# Refining a nanobody against 3-isopropylmalate dehydratase

The target is 3-isopropylmalate dehydratase from Bacteroidota, possibly just one domain of it. Its binding site combines an exposed β-strand edge with neighbouring helices.

Target sequence: MYVRDLNGQQIEVTNLDQAIKQTGLFKEYSHKDESFSEFDKKQKAYWADMYEKLVALKERLSPH

Starting nanobody: QVQLQESGGGLVQPGGSLRLSCTASESILNFYAMGWYRQISGKERELVARIRIRSGRLDYSDSVKGRFTITRDNTKNTVYLQMNSLKRGDTAVYYCNAQRKRFPLIAHIWGQGTQVTVSS

Backbone model:
């Protein structure tokens, strides 16, 4: 199973359910220290995009 | 940005041999795996041969076992595919591939591809 990430890189998904779970956690992470604010914003965007693609992939594979 | 540079493709007669090379722009010890895929016209890209960098474990597709050999030279950041006893069915674009692993995701880095044509 494959998806393209936000940067166009091809990502192989070896366990779809685990990938959804982990990317769902990563997209919500923020450091308490405000000096990470711009890094956290970019990381959240990256993992939110990945999460949405993985959820969509799982929905396409599901029977009605 | 990692780049992969392939060389060694070309035209060869059935039963002939070719050796493909792929050089990475960084140490291949940084990868989880490195190897070769091919795309036969009208088909999806398929694994040909792969070496897992740390363990040295080799994976070959059934269609090439006993004919193709993957090797590496860590000092040159290069992997090689020795292709012997070539058949017309081996005609394809061969792509170098490198993998970075962050379980359960694997990022794939691709070369530009090199044409191998087996024809009399």
């Amino acid at each position: 199973m494959y998806v393209r990430d936000l940067n166009g890189q091809q990502i192989e998904v070896t366990n779809l359910d685990q990938a959804i779970k982990q990317t769902g956690l990563f997209k919500e992470y923020s450091h308490k220290d405000e000096s990470f604010s711009e890094f956290d914003k970019k990381q959240k965007a990256y993992w939110a995009d990945m999460y949405e693609k993985l959820v969509a992939l799982k929905e396409r594979l599901s029977p009605h | 940005q990692v780049q992969l540079q392939e060389s060694g493709g070309g035209l060869v007669q059935p039963g002939g041999s070719l050796r493909l090379s792929c050089t990475a722009s960084e140490s291949i010890l940084n990868f989880y795996a490195m190897g070769w895929y091919r795309q036969i016209s009208g088909k999806e890209r398929e694994l040909v041969a792969r070496i897992r960098i740390r363990s040295g474990r080799l994976d070959y597709s059934d269609s090439v076992k006993g004919r193709f050999t993957i090797t590496r030279d860590n000092t040159k950041n290069t992997v090689y595919l020795q292709m012997n006893s070539l058949k017309r069915g081996d005609t394809a674009v061969y792509y170098c591939n490198a993998q970075r692993k962050r379980f359960p995701l694997i990022a794939h880095i691709w070369g530009q591809g090199t044409q191998v044509t087996v024809s009399s």

All structures and binding changes here are computed predictions, not measurements. Residues are numbered sequentially along each chain.

The nanobody binds mainly through its third complementarity-determining region (CDR3). Its Pro104, Ile106 and His108 form backbone hydrogen bonds with target Thr14, Glu12 and Gln10, respectively, while its Leu105 rests against target Ile11, Val13 and Trp47. Each step mutates the parent sequence, the best design so far, and is compared with it.

## Step 1

Leu105Phe + Ile106Val + Ala107Ile + His108Ser ranks worse and is discarded. These mutations rewrite the segment lying along the target strand and remove the histidine that hydrogen-bonds to target Glu12. The variant cannot be placed reliably, and no single mutation can be blamed.

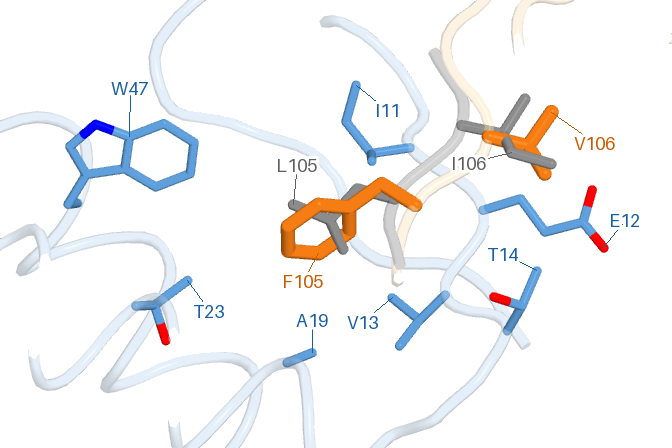
Leu105Phe and Ile106Val near target Ile11, Glu12 and Trp47, with old side chains gray, new ones orange and target residues blue. These views use one predicted model apiece and draw its polar contacts as dashes; the text goes by what most predictions agree on, which may be fewer bonds.

## Step 2

Leu105Gln is a far poorer predicted binder, so leucine stays. Leucine touches a hydrophobic patch of target Ile11, Val13 and Trp47, whereas the glutamine variant has no dependable binding geometry. Burying a polar amide there is probably costly.

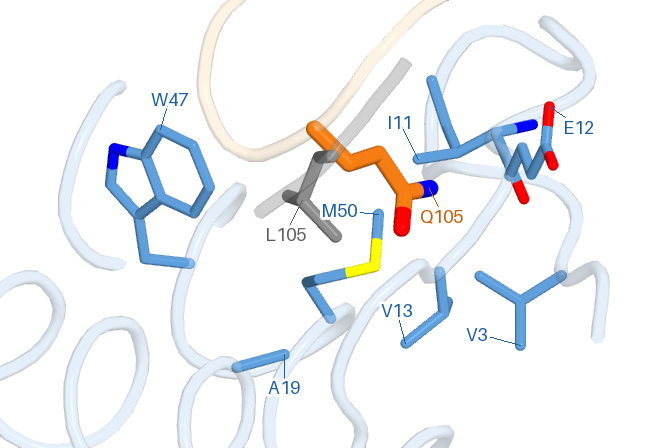
Leu105Gln beside target Ile11, Val13 and Trp47.

## Step 3

Phe103Asn is predicted to weaken binding greatly and is rejected. The phenyl ring lies against target Gln18, and without it no convincing complex emerges. A small polar side chain may cover too little of this helix.

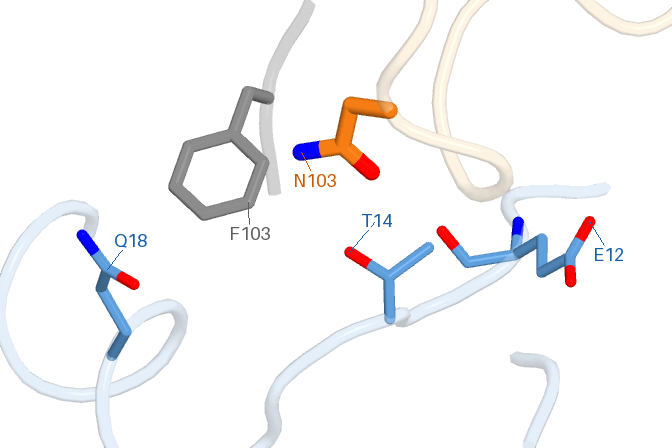
Phe103Asn near target Thr14 and Gln18.

## Step 4

Arg102Phe ranks better and enters the parent sequence. Arginine only grazes target Phe26 and Trp47. An aromatic ring could suit those neighbours, but here phenylalanine makes no consistent contact, and binder Leu105 loses touch with target Trp47. The contacts leave the gain unexplained.

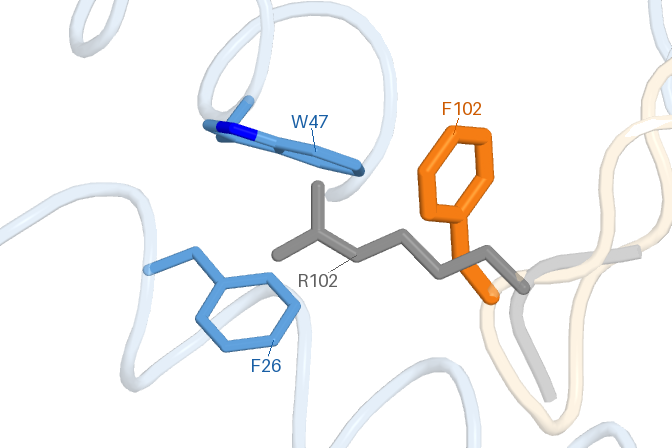
Arg102Phe with target Phe26 and Trp47.

## Step 5

Phe103Tyr leaves predicted binding about the same and is not adopted. Packing against target Gln18 gives way to glancing contacts with target Thr14, Asn15, Gln18 and Gln22. Unlike asparagine, tyrosine preserves the ring, which may be why it is tolerated.

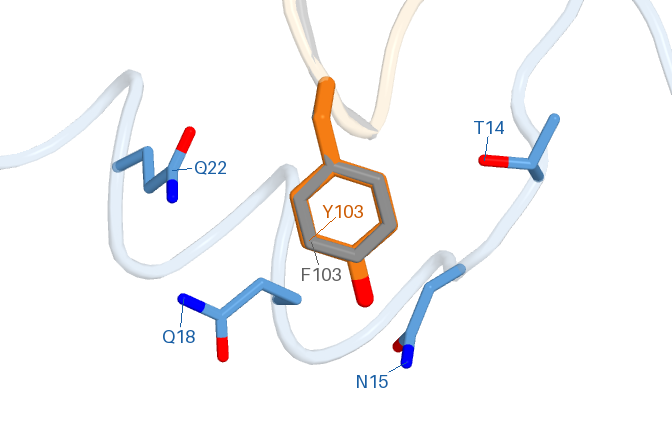
Phe103Tyr among target Thr14, Asn15, Gln18 and Gln22.

## Step 6

Leu105Gln, now in the Phe102 background, again ranks far worse and is dropped. The variant's position on the target is uncertain. Even when leucine touches only target Ile11 and Val13, its nonpolar character appears important.

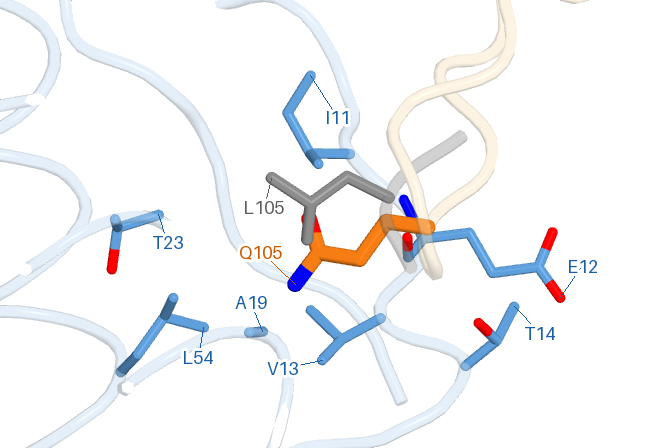
Leu105Gln near target Ile11, Val13 and Ala19.

## Step 7

Arg100Ser + Phe103His + Leu105Trp + Ala107Asp is expected to reduce affinity sharply, and the parent sequence stands. No reliable complex is predicted. Tryptophan may crowd target Ile11 and Val13, and aspartate puts a charge where alanine meets target Gln9, but these effects cannot be separated.

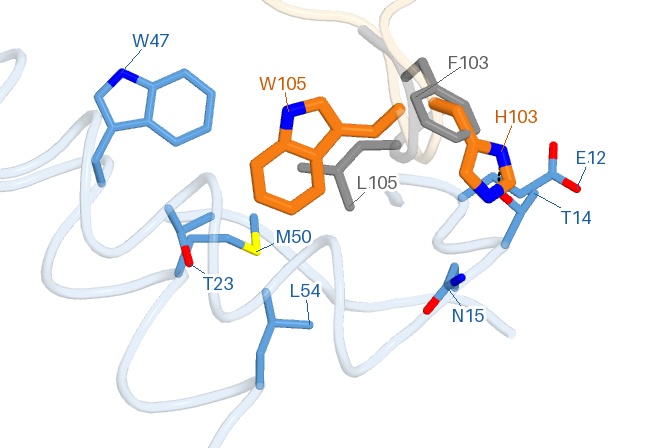
Leu105Trp and Phe103His with target Thr14, Trp47 and Met50.

## Step 8

Phe103Leu + Pro104Ile + Ile106Leu + His108Asn badly underperforms in silico and is set aside. The original residues pair with the target strand and cover target Asn15, Gln18 and Ala19. Their replacements find no convincing arrangement, perhaps because so much of the interface changes together.

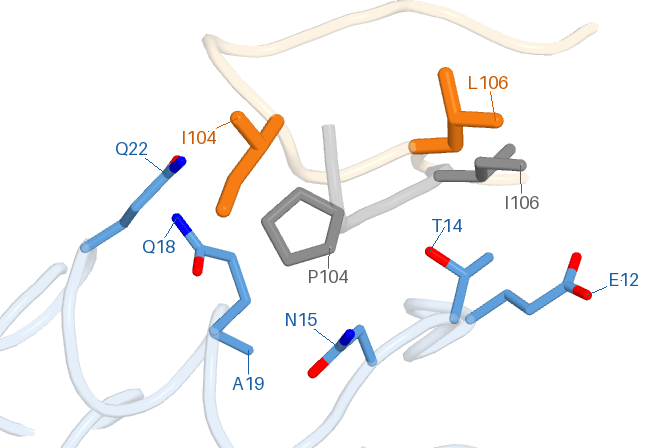
Pro104Ile and Ile106Leu near target Glu12, Thr14 and Gln18.

## Step 9

Ile106Thr ranks far worse, so isoleucine remains. Isoleucine lies across target Glu12 and Thr14, while the threonine variant cannot be positioned with confidence. Both residues are β-branched and suit strands, which suggests that isoleucine's larger nonpolar surface matters.

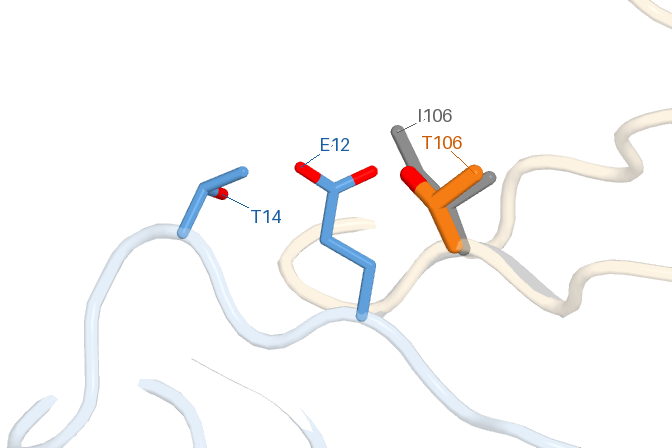
Ile106Thr beside target Glu12 and Thr14.

## Step 10

Phe103Tyr + Pro104Asp is predicted to strengthen binding greatly, and both mutations are carried forward. Binder Asp104 keeps the backbone bonds to target Thr14 and adds side-chain hydrogen bonds to target Thr14 and Gln22. Its backbone, which has the NH that proline lacks, also bonds to that glutamine. The ring at binder position 103 shifts from target Gln18 to Gln22 and Phe26, and binder Leu105 regains target Trp47.

Tyrosine alone is neutral in step 5, so aspartate's polar network probably drives the gain, although the two may cooperate.

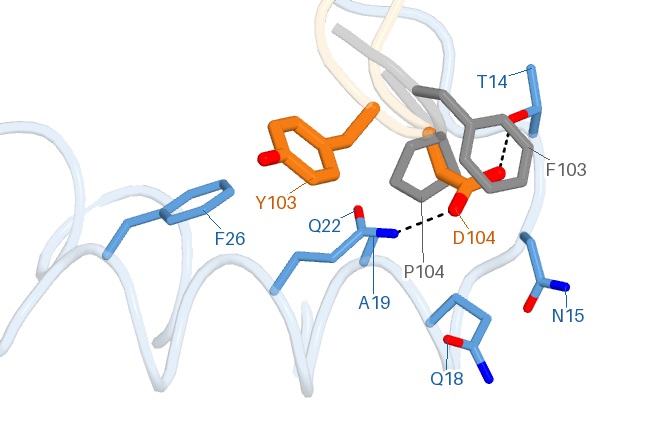
Pro104Asp and Phe103Tyr with target Thr14, Gln22 and Phe26.

## Step 11

Arg52Tyr + Arg57Lys + Arg100Lys + Lys101Arg is a better predicted binder and becomes the parent sequence. Binder positions 52 and 57, in CDR2, and 100 make no lasting target contact before or after. Binder Arg101 gains a hydrogen bond to target Thr14, plausibly through its longer reach, but this step does not isolate its contribution.

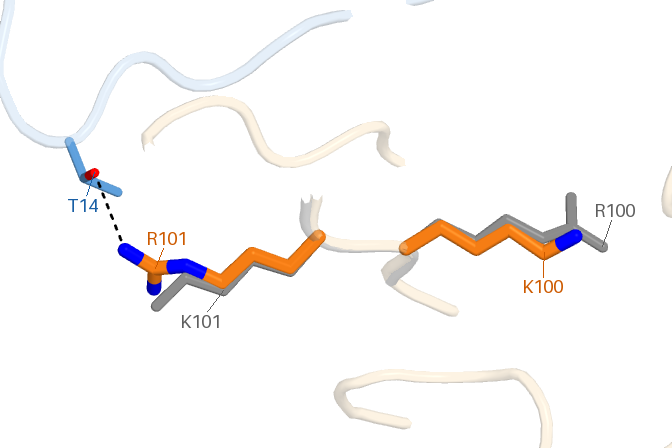
Lys101Arg and Arg100Lys with target Thr14.

## Step 12

Tyr103Phe + Asp104Gly ranks far worse and is rejected. Glycine makes backbone bonds to target Thr14, Asn15 and Gln18 but cannot replace aspartate's side-chain bonds. Binder Arg101 loses its bond, both binder rings leave target Phe26, and binder Leu105 trades target Trp47 for Ala19, Met50 and Leu54. A more flexible loop may be settling differently.

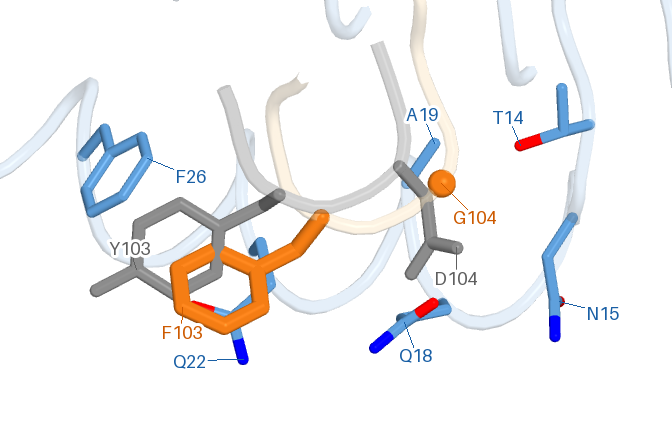
Asp104Gly and Tyr103Phe near target Thr14, Gln18 and Gln22.

## Step 13

Tyr103Phe + Asp104Glu + Ile106Pro + Ile109Met is a much poorer predicted binder and is not kept. No trustworthy complex results. Among several possible causes, proline lacks the backbone NH for pairing with target Glu12, and glutamate may overreach target Thr14 and Gln22.

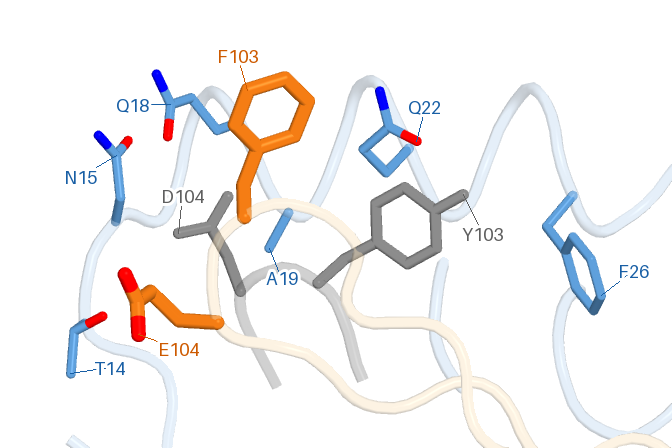
Asp104Glu and Tyr103Phe near target Thr14, Gln22 and Phe26.

## Step 14

Arg101His is expected to reduce affinity greatly, so arginine stays. The shorter histidine loses the hydrogen bond to target Thr14, and binder Asp104 no longer packs against target Gln22. This single mutation supports the idea that arginine's reach matters.

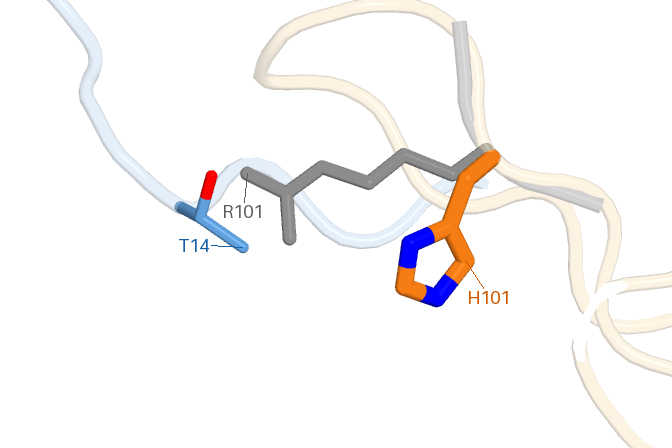
Arg101His with target Thr14.

## Step 15

Arg101Lys + Phe102Val + Ile106Asn + His108Ile underperforms by a wide margin in silico and is discarded. The nanobody docks differently: its residue 108 leaves the strand for target Gln22, Phe26 and Trp47, and its residue 102 moves from the latter two to target Phe39. These contacts apparently cannot make up for the lost strand pairing and arginine bond.

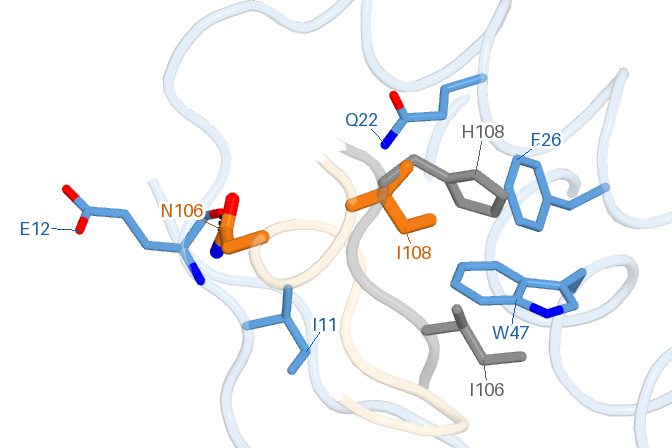
His108Ile and Ile106Asn with target Glu12, Phe26 and Trp47, the old binder overlaid on the new pose.

## Step 16

Leu105Lys + Ile106Arg + His108Phe + Ile109Val ranks far worse, leaving the parent sequence unchanged. The variant has no well-defined placement. Charges replace two nonpolar contact residues, and phenylalanine cannot reproduce histidine's hydrogen bond to target Glu12. Any of these could contribute.

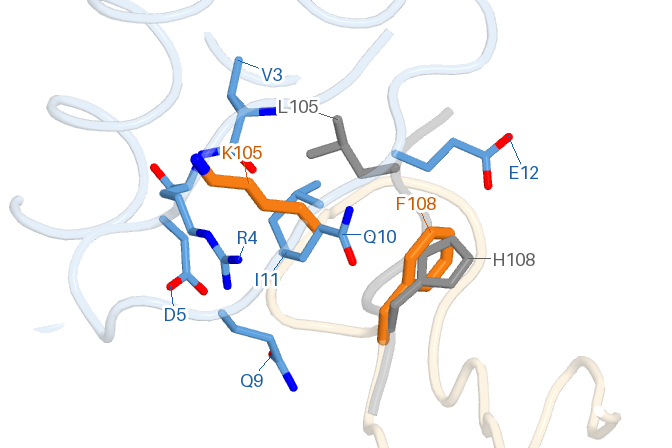
Leu105Lys and His108Phe near target Gln10, Ile11 and Glu12.

## Step 17

Phe102Asn + Ile106Leu is predicted to weaken binding severely and is dropped. In the parent sequence, Phe102 now rests on target Phe26 and Trp47, which asparagine only brushes. Leucine keeps isoleucine's contacts, but binder Arg101 loses its bond to target Thr14. Lost aromatic packing is one possible cause.

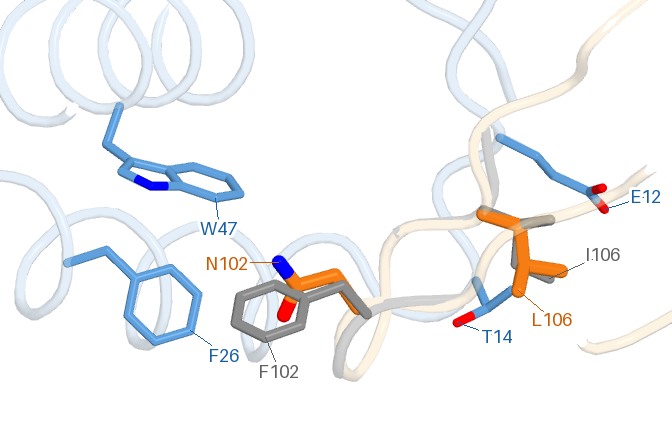
Ile106Leu and Phe102Asn with target Glu12, Thr14, Phe26 and Trp47.

## Step 18

Ile106Leu alone also ranks far worse and is rejected, so the preceding loss cannot be assigned to Phe102Asn. Leucine still pairs with target Glu12 and lies against target Glu12 and Thr14, so the contacts offer no explanation. Isoleucine's β-branching may hold the strand conformation better.

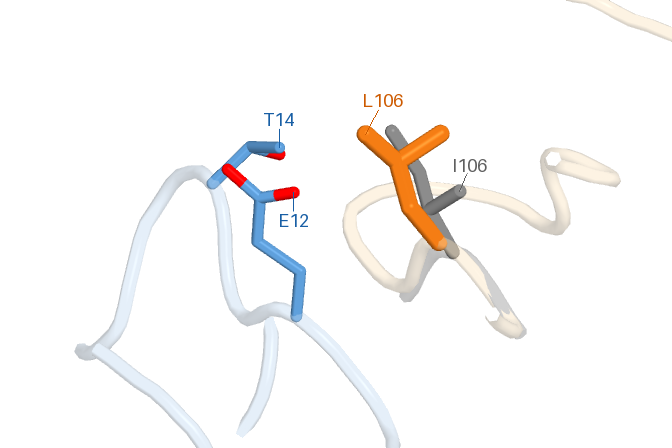
Ile106Leu beside target Glu12 and Thr14.

## Step 19

Ile106Tyr + Ala107Ser is a far poorer predicted binder and is not retained. Serine preserves alanine's contact with target Gln9, while tyrosine keeps the backbone bond to target Glu12 but stops packing against it. Binder Arg101 and Asp104 lose side-chain bonds to target Thr14, and the aspartate loses its backbone bond to target Gln22. The bulky ring may disturb this network.

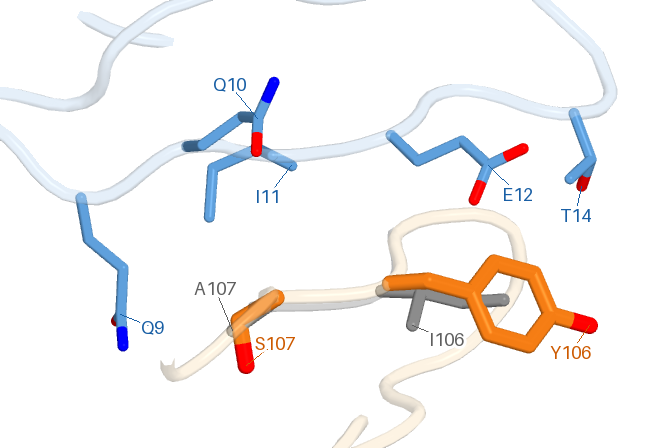
Ile106Tyr and Ala107Ser along target Gln9, Glu12 and Thr14.

## The final design

The best design is that of step 11, which ranks far better than the start. It carries Arg52Tyr + Arg57Lys + Arg100Lys + Lys101Arg + Arg102Phe + Phe103Tyr + Pro104Asp.

Final sequence: QVQLQESGGGLVQPGGSLRLSCTASESILNFYAMGWYRQISGKERELVARIYIRSGKLDYSDSVKGRFTITRDNTKNTVYLQMNSLKRGDTAVYYCNAQKRFYDLIAHIWGQGTQVTVSS

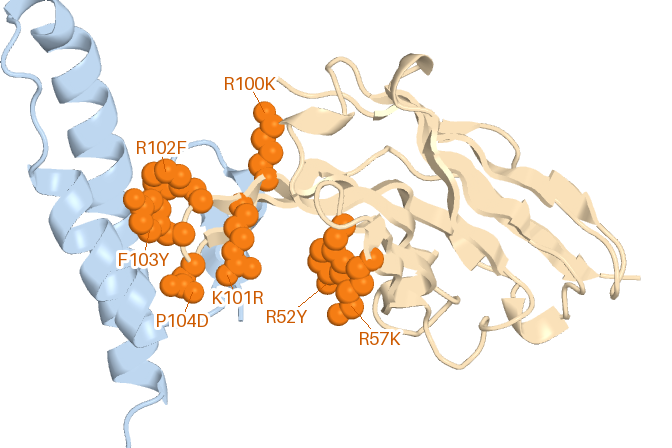
The final complex, with the target pale blue, the binder pale orange and side chains that differ from the start as orange spheres.

## What this target wants from a binder

The predictions favor a CDR3 whose backbone at positions 104, 106 and 108 pairs with target Thr14, Glu12 and Gln10. Along this strand, they favor Leu105 against target Ile11 and Trp47, and the nonpolar, β-branched Ile106. The binder's small Ala107 and hydrogen-bonding His108 and framework Trp110 complete this edge, though none is tested alone.

Toward the helices, the preferred binder has Arg101 bonding to target Thr14, Asp104 bridging target Thr14 and Gln22, and aromatic rings at 102 and 103 around target Phe26.

The clearest things to avoid are a polar residue at 105, a small polar one at 103, histidine at 101, and even conservative replacements of Ile106. Every variant that changes several residues from 105 to 108 together is also predicted to bind less well.